How does an antibody grip a surface where acids and bases sit side by side? Charged groups are comfortable in water, so a binder that covers them has to offer suitable partners in return. That is the problem posed by this site on the UPF0235 protein LCM4573_19250, from Pseudomonadota. Every structure and binding effect described here is computed rather than measured.

The target sequence: MSRPYSRQSDHVRLSIRLTPNARRDGFDEIEIGADGEAYLKARVTEVPEGGKANKALIVLLAGKLKRPKSSISILSGETARKKILRIDGDPEEIMERLEAALRG

The starting antibody Fv: VH: QVQLQQSDAELVKPGASVKISCKASGYNFANYSLHWVKQKPEQGLEWIGYIAAYDGLTKYNEKFKGKATLTADKSSSTAYMQLNSLTSEDSAVYFCKMRPLHYWGQGTTLTVSS VL: DIVMTQSQKFMSTSLGNRVSVTCKASQNIEYAVAWFQQKPGQSPKTLIYSASNRASGVPDRFTGSGSGTDFTLTINNVQSEDLAEYFCQQNYRGPLTFGGGTKLEIK

Predicted structure:
């Protein structure tokens, strides 16, 4: 029931737990962390060094949401596994796309 | 500096179709959706639907399915609304509106008259 | 569908007064409400989005408040240019419905 995303006035925030060096790119289940917050688990094949995993995460998310990469940025956690992403645009559209991507 | 410039007023006969344009400037057109709103004289505002400019995803108010068709052309930063099978009930001012920043076009008056 | 109700169709006030325009949602919409001002023959102008955020260029005498189902647009120190119709719109779930409007007049 807890969702890893929240509506903002001009964007949506998405909480991600990223695993780099995975065998394949993809999303996994929603996890409730020790802090009680919901995170969408994501895997990328890229290494964490030089921001490569972060770039791969943005590409993965853009593909799943069918949205431009330029609308997606990292708000916090650039060097951590737990990240908050910003998805610029129409919040109603973005939330609809997130719900569709989570259903699979 | 965001501007939404709509096409000129239209006078059309019942049964015809019309295509209203909304040209956007001053922002990254592909990142946002354009919403369409109907306002009849002395009446309220009705939401018609939106189009996401990036891939053309549309969502319609059920009342306007089959009446309105939304399209967008990224290369010209222009959204379009086609209204089909026009009747006098379609006579209204139609607005495009950019989300999330809520910029409005100037409106396009449609008059359906025999 | 989410119904947005503006119970006051007309409101009268005097210059310099404070007025509050209300909007009630038929279900919890969190803070997903916008307020618009429309003068005759003009397109709507956005005043408030996300319940309380003023749009660029809107004077600070316009304030928005509320969450959930009850929302208020407050105009402090009413000026002559504030004579208009005011609409709310929910942006929580499609269809994105509008309130019926409230016309503000000055005595």
């Amino acid at each position: 029931m807890s969702r890893p995303y929240s509506r903002q006035s001009d964007h949506v925030r998405l909480s991600i737990r990223l695993t780099p060096n995975a065998r394949r790119d993809g999303f996994d289940e929603i996890e409730i962390g020790a802090d009680g917050e919901a995170y969408l688990k994501a895997r990328v094949t890229e290494v964490p060094e030089g921001g490569k995993a972060n770039k791969a995460l943005i590409v993965l998310l853009a593909g799943k949401l069918k949205r431009p990469k330029s609308s997606i940025s990292i708000l916090s956690g650039e060097t951590a596994r737990k990240k908050i992403l910003r998805i610029d645009g129409d919040p109603e559209e973005i939330m609809e796309r997130l719900e569709a991507a989570l259903r699979g | 500096q965001v501007q939404l410039q709509q096409s000129d007023a239209e006078l059309v006969k019942p049964g015809a179709s019309v295509k209203i344009s909304c040209k956007a400037s001053g922002y990254n057109f592909a990142n946002y959706s354009l919403h369409w709103v109907k306002q009849k004289p002395e009446q309220g505002l009705e939401w018609i639907g939106y189009i996401a400019a990036y891939d053309g995803l549309t969502k319609y108010n059920e009342k306007f399915k089959g009446k309105a068709t939304l399209t967008a052309d990224k290369s010209s930063s222009t959204a379009y609304m086609q209204l089909n099978s026009l009747t006098s009930e379609d006579s209204a001012v139609y607005f495009c509106k950019m989300r999330p920043l809520h910029y409005w076009g100037q409106g396009t008056t449609l008059t359906v008259s025999s | 569908d989410i119904v947005m109700t503006q119970s006051q169709k007309f409101m009268s006030t005097s210059l310099g007064n404070r007025v509050s325009v209300t909007c009630k949602a038929s279900q919890n919409i969190e803070y997903a409400v916008a307020w618009f001002q429309q003068k005759p023959g003009q397109s709507p102008k956005t005043l408030i989005y996300s319940a309380s955020n003023r749009a660029s260029g809107v004077p600070d005498r316009f304030t928005g408040s509320g969450s959930g189902t009850d929302f208020t647009l407050t105009i402090n120190n009413v000026q002559s240019e504030d004579l208009a119709e005011y609409f709310c719109q929910q942006n929580y779930r499609g269809p994105l419905t509008f309130g019926g409007g409230t016309k503000l007049e000055i005595k």

Residues are numbered sequentially along each chain, and those without a heavy-chain or light-chain label belong to the target.

In the starting model, heavy-chain Ser33, His35 and Arg99 converge on Asp90, in a target loop. Heavy-chain CDR-H2 meets a helix bearing Glu93, Glu96 and Arg97, along with the loop from Lys66 to Pro68, while the light chain lies against Arg7 and Ser9. Each mutant is compared with the parent sequence, meaning the best design up to that point.

The first mutant combines heavy-chain Ser33Leu and Pro100Ile, and scores far below the parent sequence. The serine in CDR-H1 hydrogen-bonds to Asp90, and the proline in CDR-H3 rests against Asp10 and Gly89. The mutant has no reliable docked structure. Leucine cannot supply the serine's hydrogen bond, but either change could be responsible.

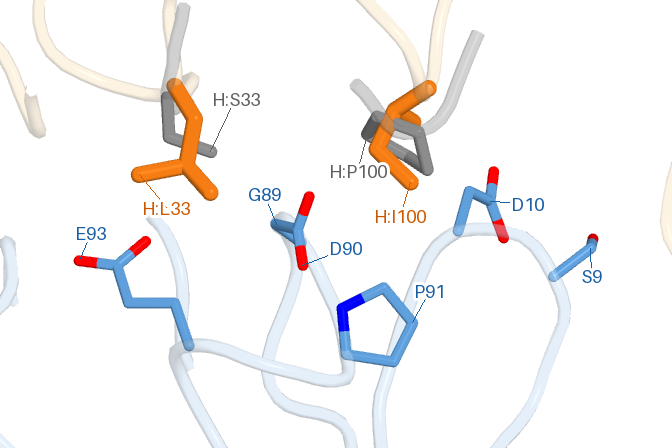
Heavy-chain Ser33Leu and Pro100Ile near Asp10, Gly89 and Asp90, with old side chains in gray, new ones in orange and target residues in blue. Throughout, dashed lines are the polar contacts of just the one model drawn; the discussion ignores those that don't recur across predictions.

Heavy-chain Asn31Glu with Tyr54Trp is predicted to weaken binding sharply. In the parent, the asparagine makes a backbone hydrogen bond with Arg67, and the tyrosine lies across Lys66, Arg67 and Pro68. An added acid and a bigger ring might seem suited to this basic loop, but the complex cannot be modelled with confidence, and the two effects cannot be separated.

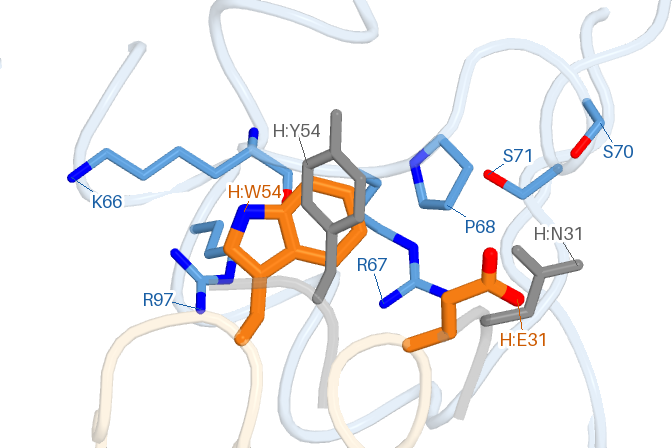
Heavy-chain Asn31Glu and Tyr54Trp beside Lys66, Arg67 and Pro68.

Pairing heavy-chain His35Pro with Leu57Glu is expected to reduce affinity greatly. The histidine hydrogen-bonds to Asp90 and the leucine leans on Arg97, whereas the mutant finds no convincing fit. Proline removes a polar partner and may distort the antibody's strand, so this result says little about the glutamate alone.

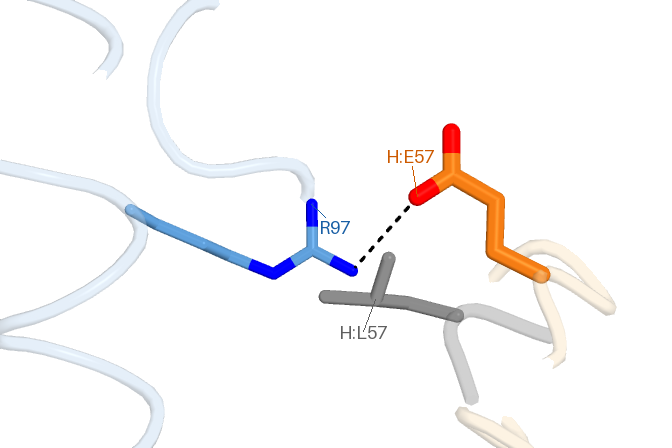
Heavy-chain Leu57Glu next to Arg97.

On its own, heavy-chain Ser33Arg scores far below the parent sequence. The serine's hydrogen bond to Asp90 could in principle become a salt bridge, yet no dependable binding arrangement emerges. Together with the leucine variant, this suggests that there is room here only for something small.

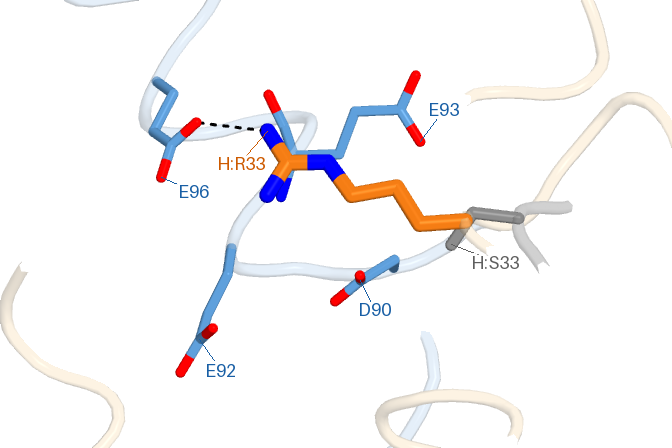
Heavy-chain Ser33Arg with Asp90, Glu92, Glu93 and Glu96.

Heavy-chain Ala52Val leaves predicted affinity about the same. Both side chains touch Glu93 from CDR-H2, and nearby heavy-chain Asp55 picks up a contact with Lys66. The extra bulk seems tolerated without being useful, and alanine stays.

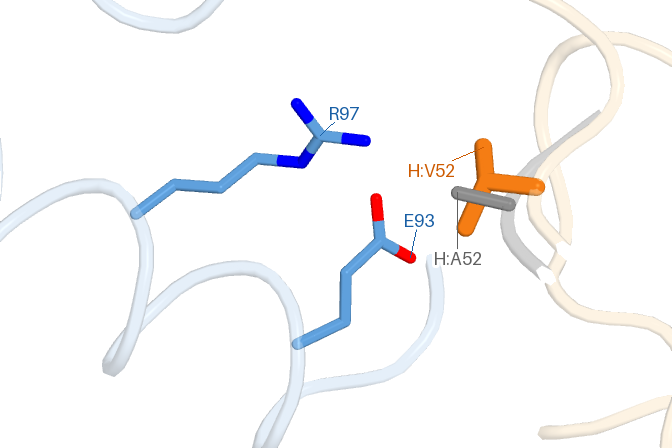
Heavy-chain Ala52Val near Glu93 and Arg97.

With heavy-chain Leu57Arg, binding is predicted to weaken severely. The leucine sits against Arg97, and the arginine version cannot be placed reliably on the target. Like charges may repel, though the opposite charge also fared badly in its double mutant. The shared problem could be losing a nonpolar surface for the stem of Arg97.

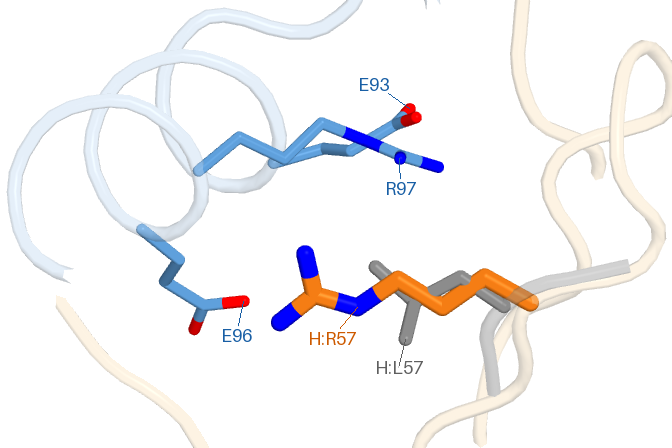
Heavy-chain Leu57Arg with Glu93, Glu96 and Arg97.

Heavy-chain Pro100Ala is expected to enhance affinity. Alanine keeps the contact with Asp10, gives up Gly89 and forms a backbone hydrogen bond to Asp90. Unlike proline, it has a backbone NH to donate, which may explain the gain, although the earlier isoleucine had one too and did not rescue its double mutant. Elsewhere, heavy-chain Arg99 loses its salt bridge to Asp90, and Arg7 trades a contact with light-chain Ala32 for another hydrogen bond to light-chain Asn91. This mutant becomes the parent sequence.

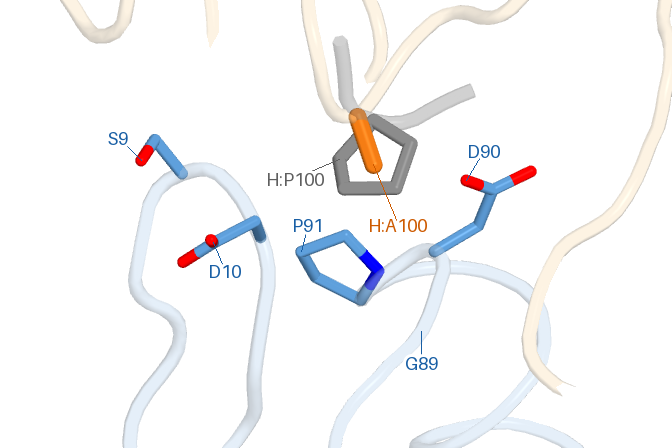
Heavy-chain Pro100Ala among Asp10, Gly89 and Asp90.

Heavy-chain Leu57Thr scores far below the new parent. Where leucine meets Arg97, the shorter, more polar threonine yields no trustworthy complex. Since an uncharged replacement also does poorly, leucine's reach and nonpolar shape are probably what matter.

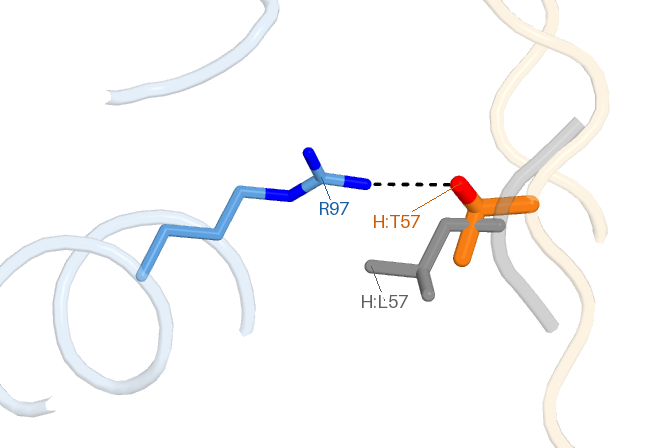
Heavy-chain Leu57Thr beside Arg97.

Heavy-chain Ala30Leu is predicted to strengthen binding. This CDR-H1 position only grazes Pro68, before and after, so the contacts do not explain the improvement. The leucine is carried forward.

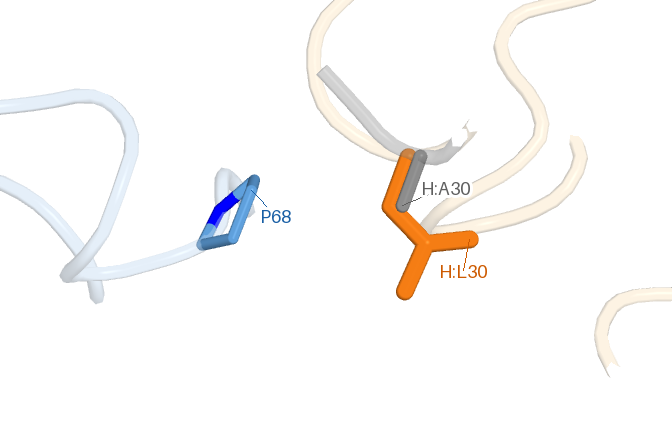
Heavy-chain Ala30Leu near Pro68.

The mutant with heavy-chain Leu101Lys and light-chain Gly94Thr scores far above the parent sequence. In CDR-H3, a leucine that hardly reached Asp10 becomes a lysine that lies against it and forms a salt bridge. In CDR-L3, a glycine with no lasting contact becomes a threonine that hydrogen-bonds to Glu92 through both backbone and side chain. Heavy-chain Lys59 also gains a salt bridge to Glu92 and heavy-chain Ser33 a hydrogen bond to Asp90, while light-chain Asn91 loses its added bond to Arg7. Each change gives a target acid a polar partner, so the gain cannot be assigned to just one. Both join the parent sequence.

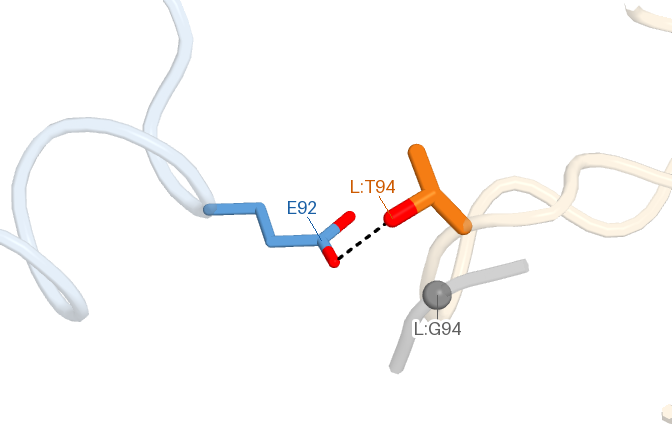
Light-chain Gly94Thr next to Glu92.

Making heavy-chain Asp55Thr and light-chain Ser50Lys together is expected to reduce affinity substantially. Threonine still touches Lys66 but lacks the aspartate's salt bridge to Arg97. The serine only brushed Ser9, and the lysine instead brushes Arg7, a like charge. CDR-H1 rearranges too, gaining bonds to Asp10 and, through its backbone, Asp90, but losing side-chain bonds to Ser70 and Asp90. A poorer charge match is plausible for either change, and neither is kept.

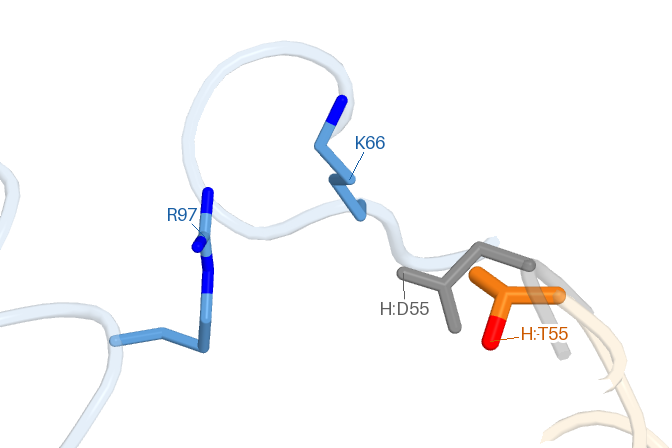
Heavy-chain Asp55Thr with Lys66 and Arg97.

Heavy-chain Asn31Thr scores about level with the parent sequence. The backbone hydrogen bond to Arg67 survives, while the side chain exchanges Ser70 and Ser71 for a contact with Asp88. Asp90 loses bonds to heavy-chain Ser33 and Arg99, the latter having re-formed in the parent, but gains contact with heavy-chain Ala100. The position appears to allow some variation, and asparagine remains.

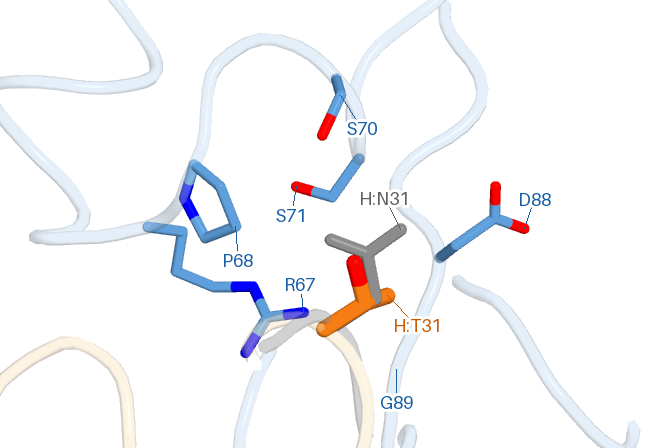
Heavy-chain Asn31Thr near Arg67, Ser70, Ser71 and Asp88.

Predicted binding is much weaker with heavy-chain Tyr54Asn. The ring covered Lys66, Arg67 and Pro68, whereas asparagine touches Pro68 and hydrogen-bonds to the Lys66 backbone. Heavy-chain bonds to Asp90 and Glu92 are lost as well. A new hydrogen bond apparently cannot replace the broad ring, though the earlier tryptophan mutant gives no sign that bigger is better.

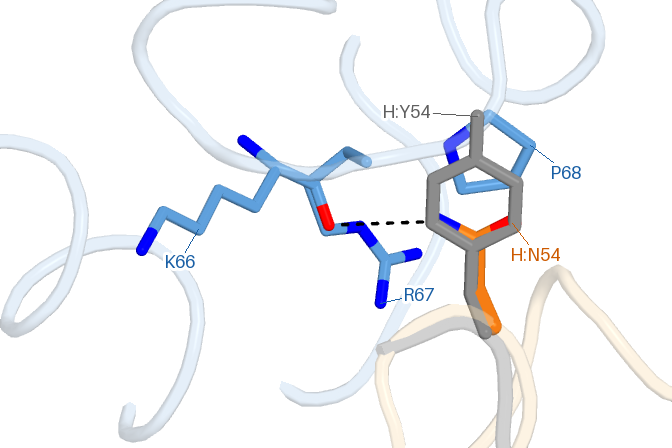
Heavy-chain Tyr54Asn against Lys66, Arg67 and Pro68.

Heavy-chain Asn28His plus light-chain Arg93Leu falls far below the parent in score. The asparagine hydrogen-bonds to Ser70 and the arginine skims Glu92, but neither replacement holds a contact. Salt bridges from heavy-chain Lys59 to Glu92 and heavy-chain Arg99 to Asp90 vanish, as does the backbone bond from light-chain Thr94 to Glu92. The lost hydrogen bond, the lost positive charge or both could be to blame.

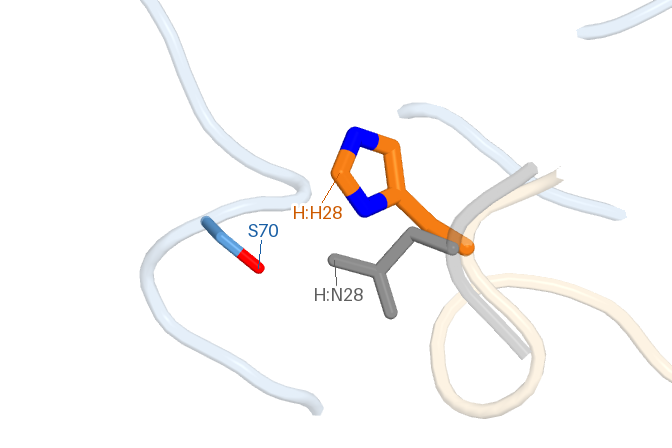
Heavy-chain Asn28His near Ser70.

Light-chain Arg93Ser with Thr94Met is predicted to weaken binding greatly. Serine loses the arginine's faint touch on Glu92, and methionine rests on that acid without the threonine's hydrogen bonds. Light-chain Asn91 gains a bond to Arg7, but the heavy chain loses contacts with Ser70, Lys66 and Glu92. Both mutants lacking light-chain Arg93 do poorly, so its charge may matter, although neither tests it alone.

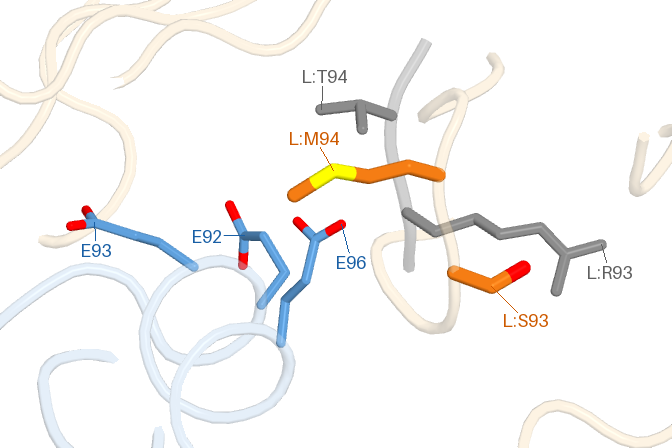
Light-chain Arg93Ser and Thr94Met with Glu92, Glu93 and Glu96.

The best design overall carries heavy-chain Ala30Leu, Pro100Ala and Leu101Lys with light-chain Gly94Thr. It scores far above the starting antibody, and its interface is modelled with confidence.

Its sequence: VH: QVQLQQSDAELVKPGASVKISCKASGYNFLNYSLHWVKQKPEQGLEWIGYIAAYDGLTKYNEKFKGKATLTADKSSSTAYMQLNSLTSEDSAVYFCKMRAKHYWGQGTTLTVSS VL: DIVMTQSQKFMSTSLGNRVSVTCKASQNIEYAVAWFQQKPGQSPKTLIYSASNRASGVPDRFTGSGSGTDFTLTINNVQSEDLAEYFCQQNYRTPLTFGGGTKLEIK

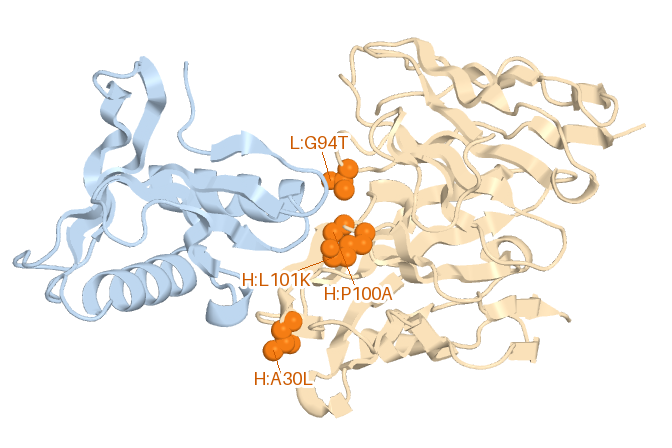
The final complex, with the target in pale blue, the antibody in pale orange and the side chains that differ from the start as orange spheres.

The predictions favor a binder that gives the target's acids well-placed polar partners. Asp90 is served by small heavy-chain Ser33, with His35 and Arg99 alongside. Asp10 suits heavy-chain Lys101 next to a compact Ala100. Glu92 takes hydrogen bonds from light-chain Thr94 and salt bridges from heavy-chain Arg99 and Lys59, which also reaches Glu96.

The basic residues appear to want shape as well as charge: a tyrosine ring at heavy-chain 54 across Lys66 to Pro68, and nonpolar heavy-chain Leu57 beside acidic Asp55 for Arg97. Light-chain Asn91 and Tyr92 hold Arg7 through backbone bonds, and heavy-chain Leu30 is preferred for reasons that remain unclear.

The models argue against bulk at heavy-chain 33, polar or charged replacements for heavy-chain Leu57, and shrinking heavy-chain Tyr54. Less certainly, they discourage removing heavy-chain Asn28 or Asp55, or stripping donors and positive charge from around Glu92. An opposite charge nearby is no guarantee of a predicted gain, because the side chain also has to fit.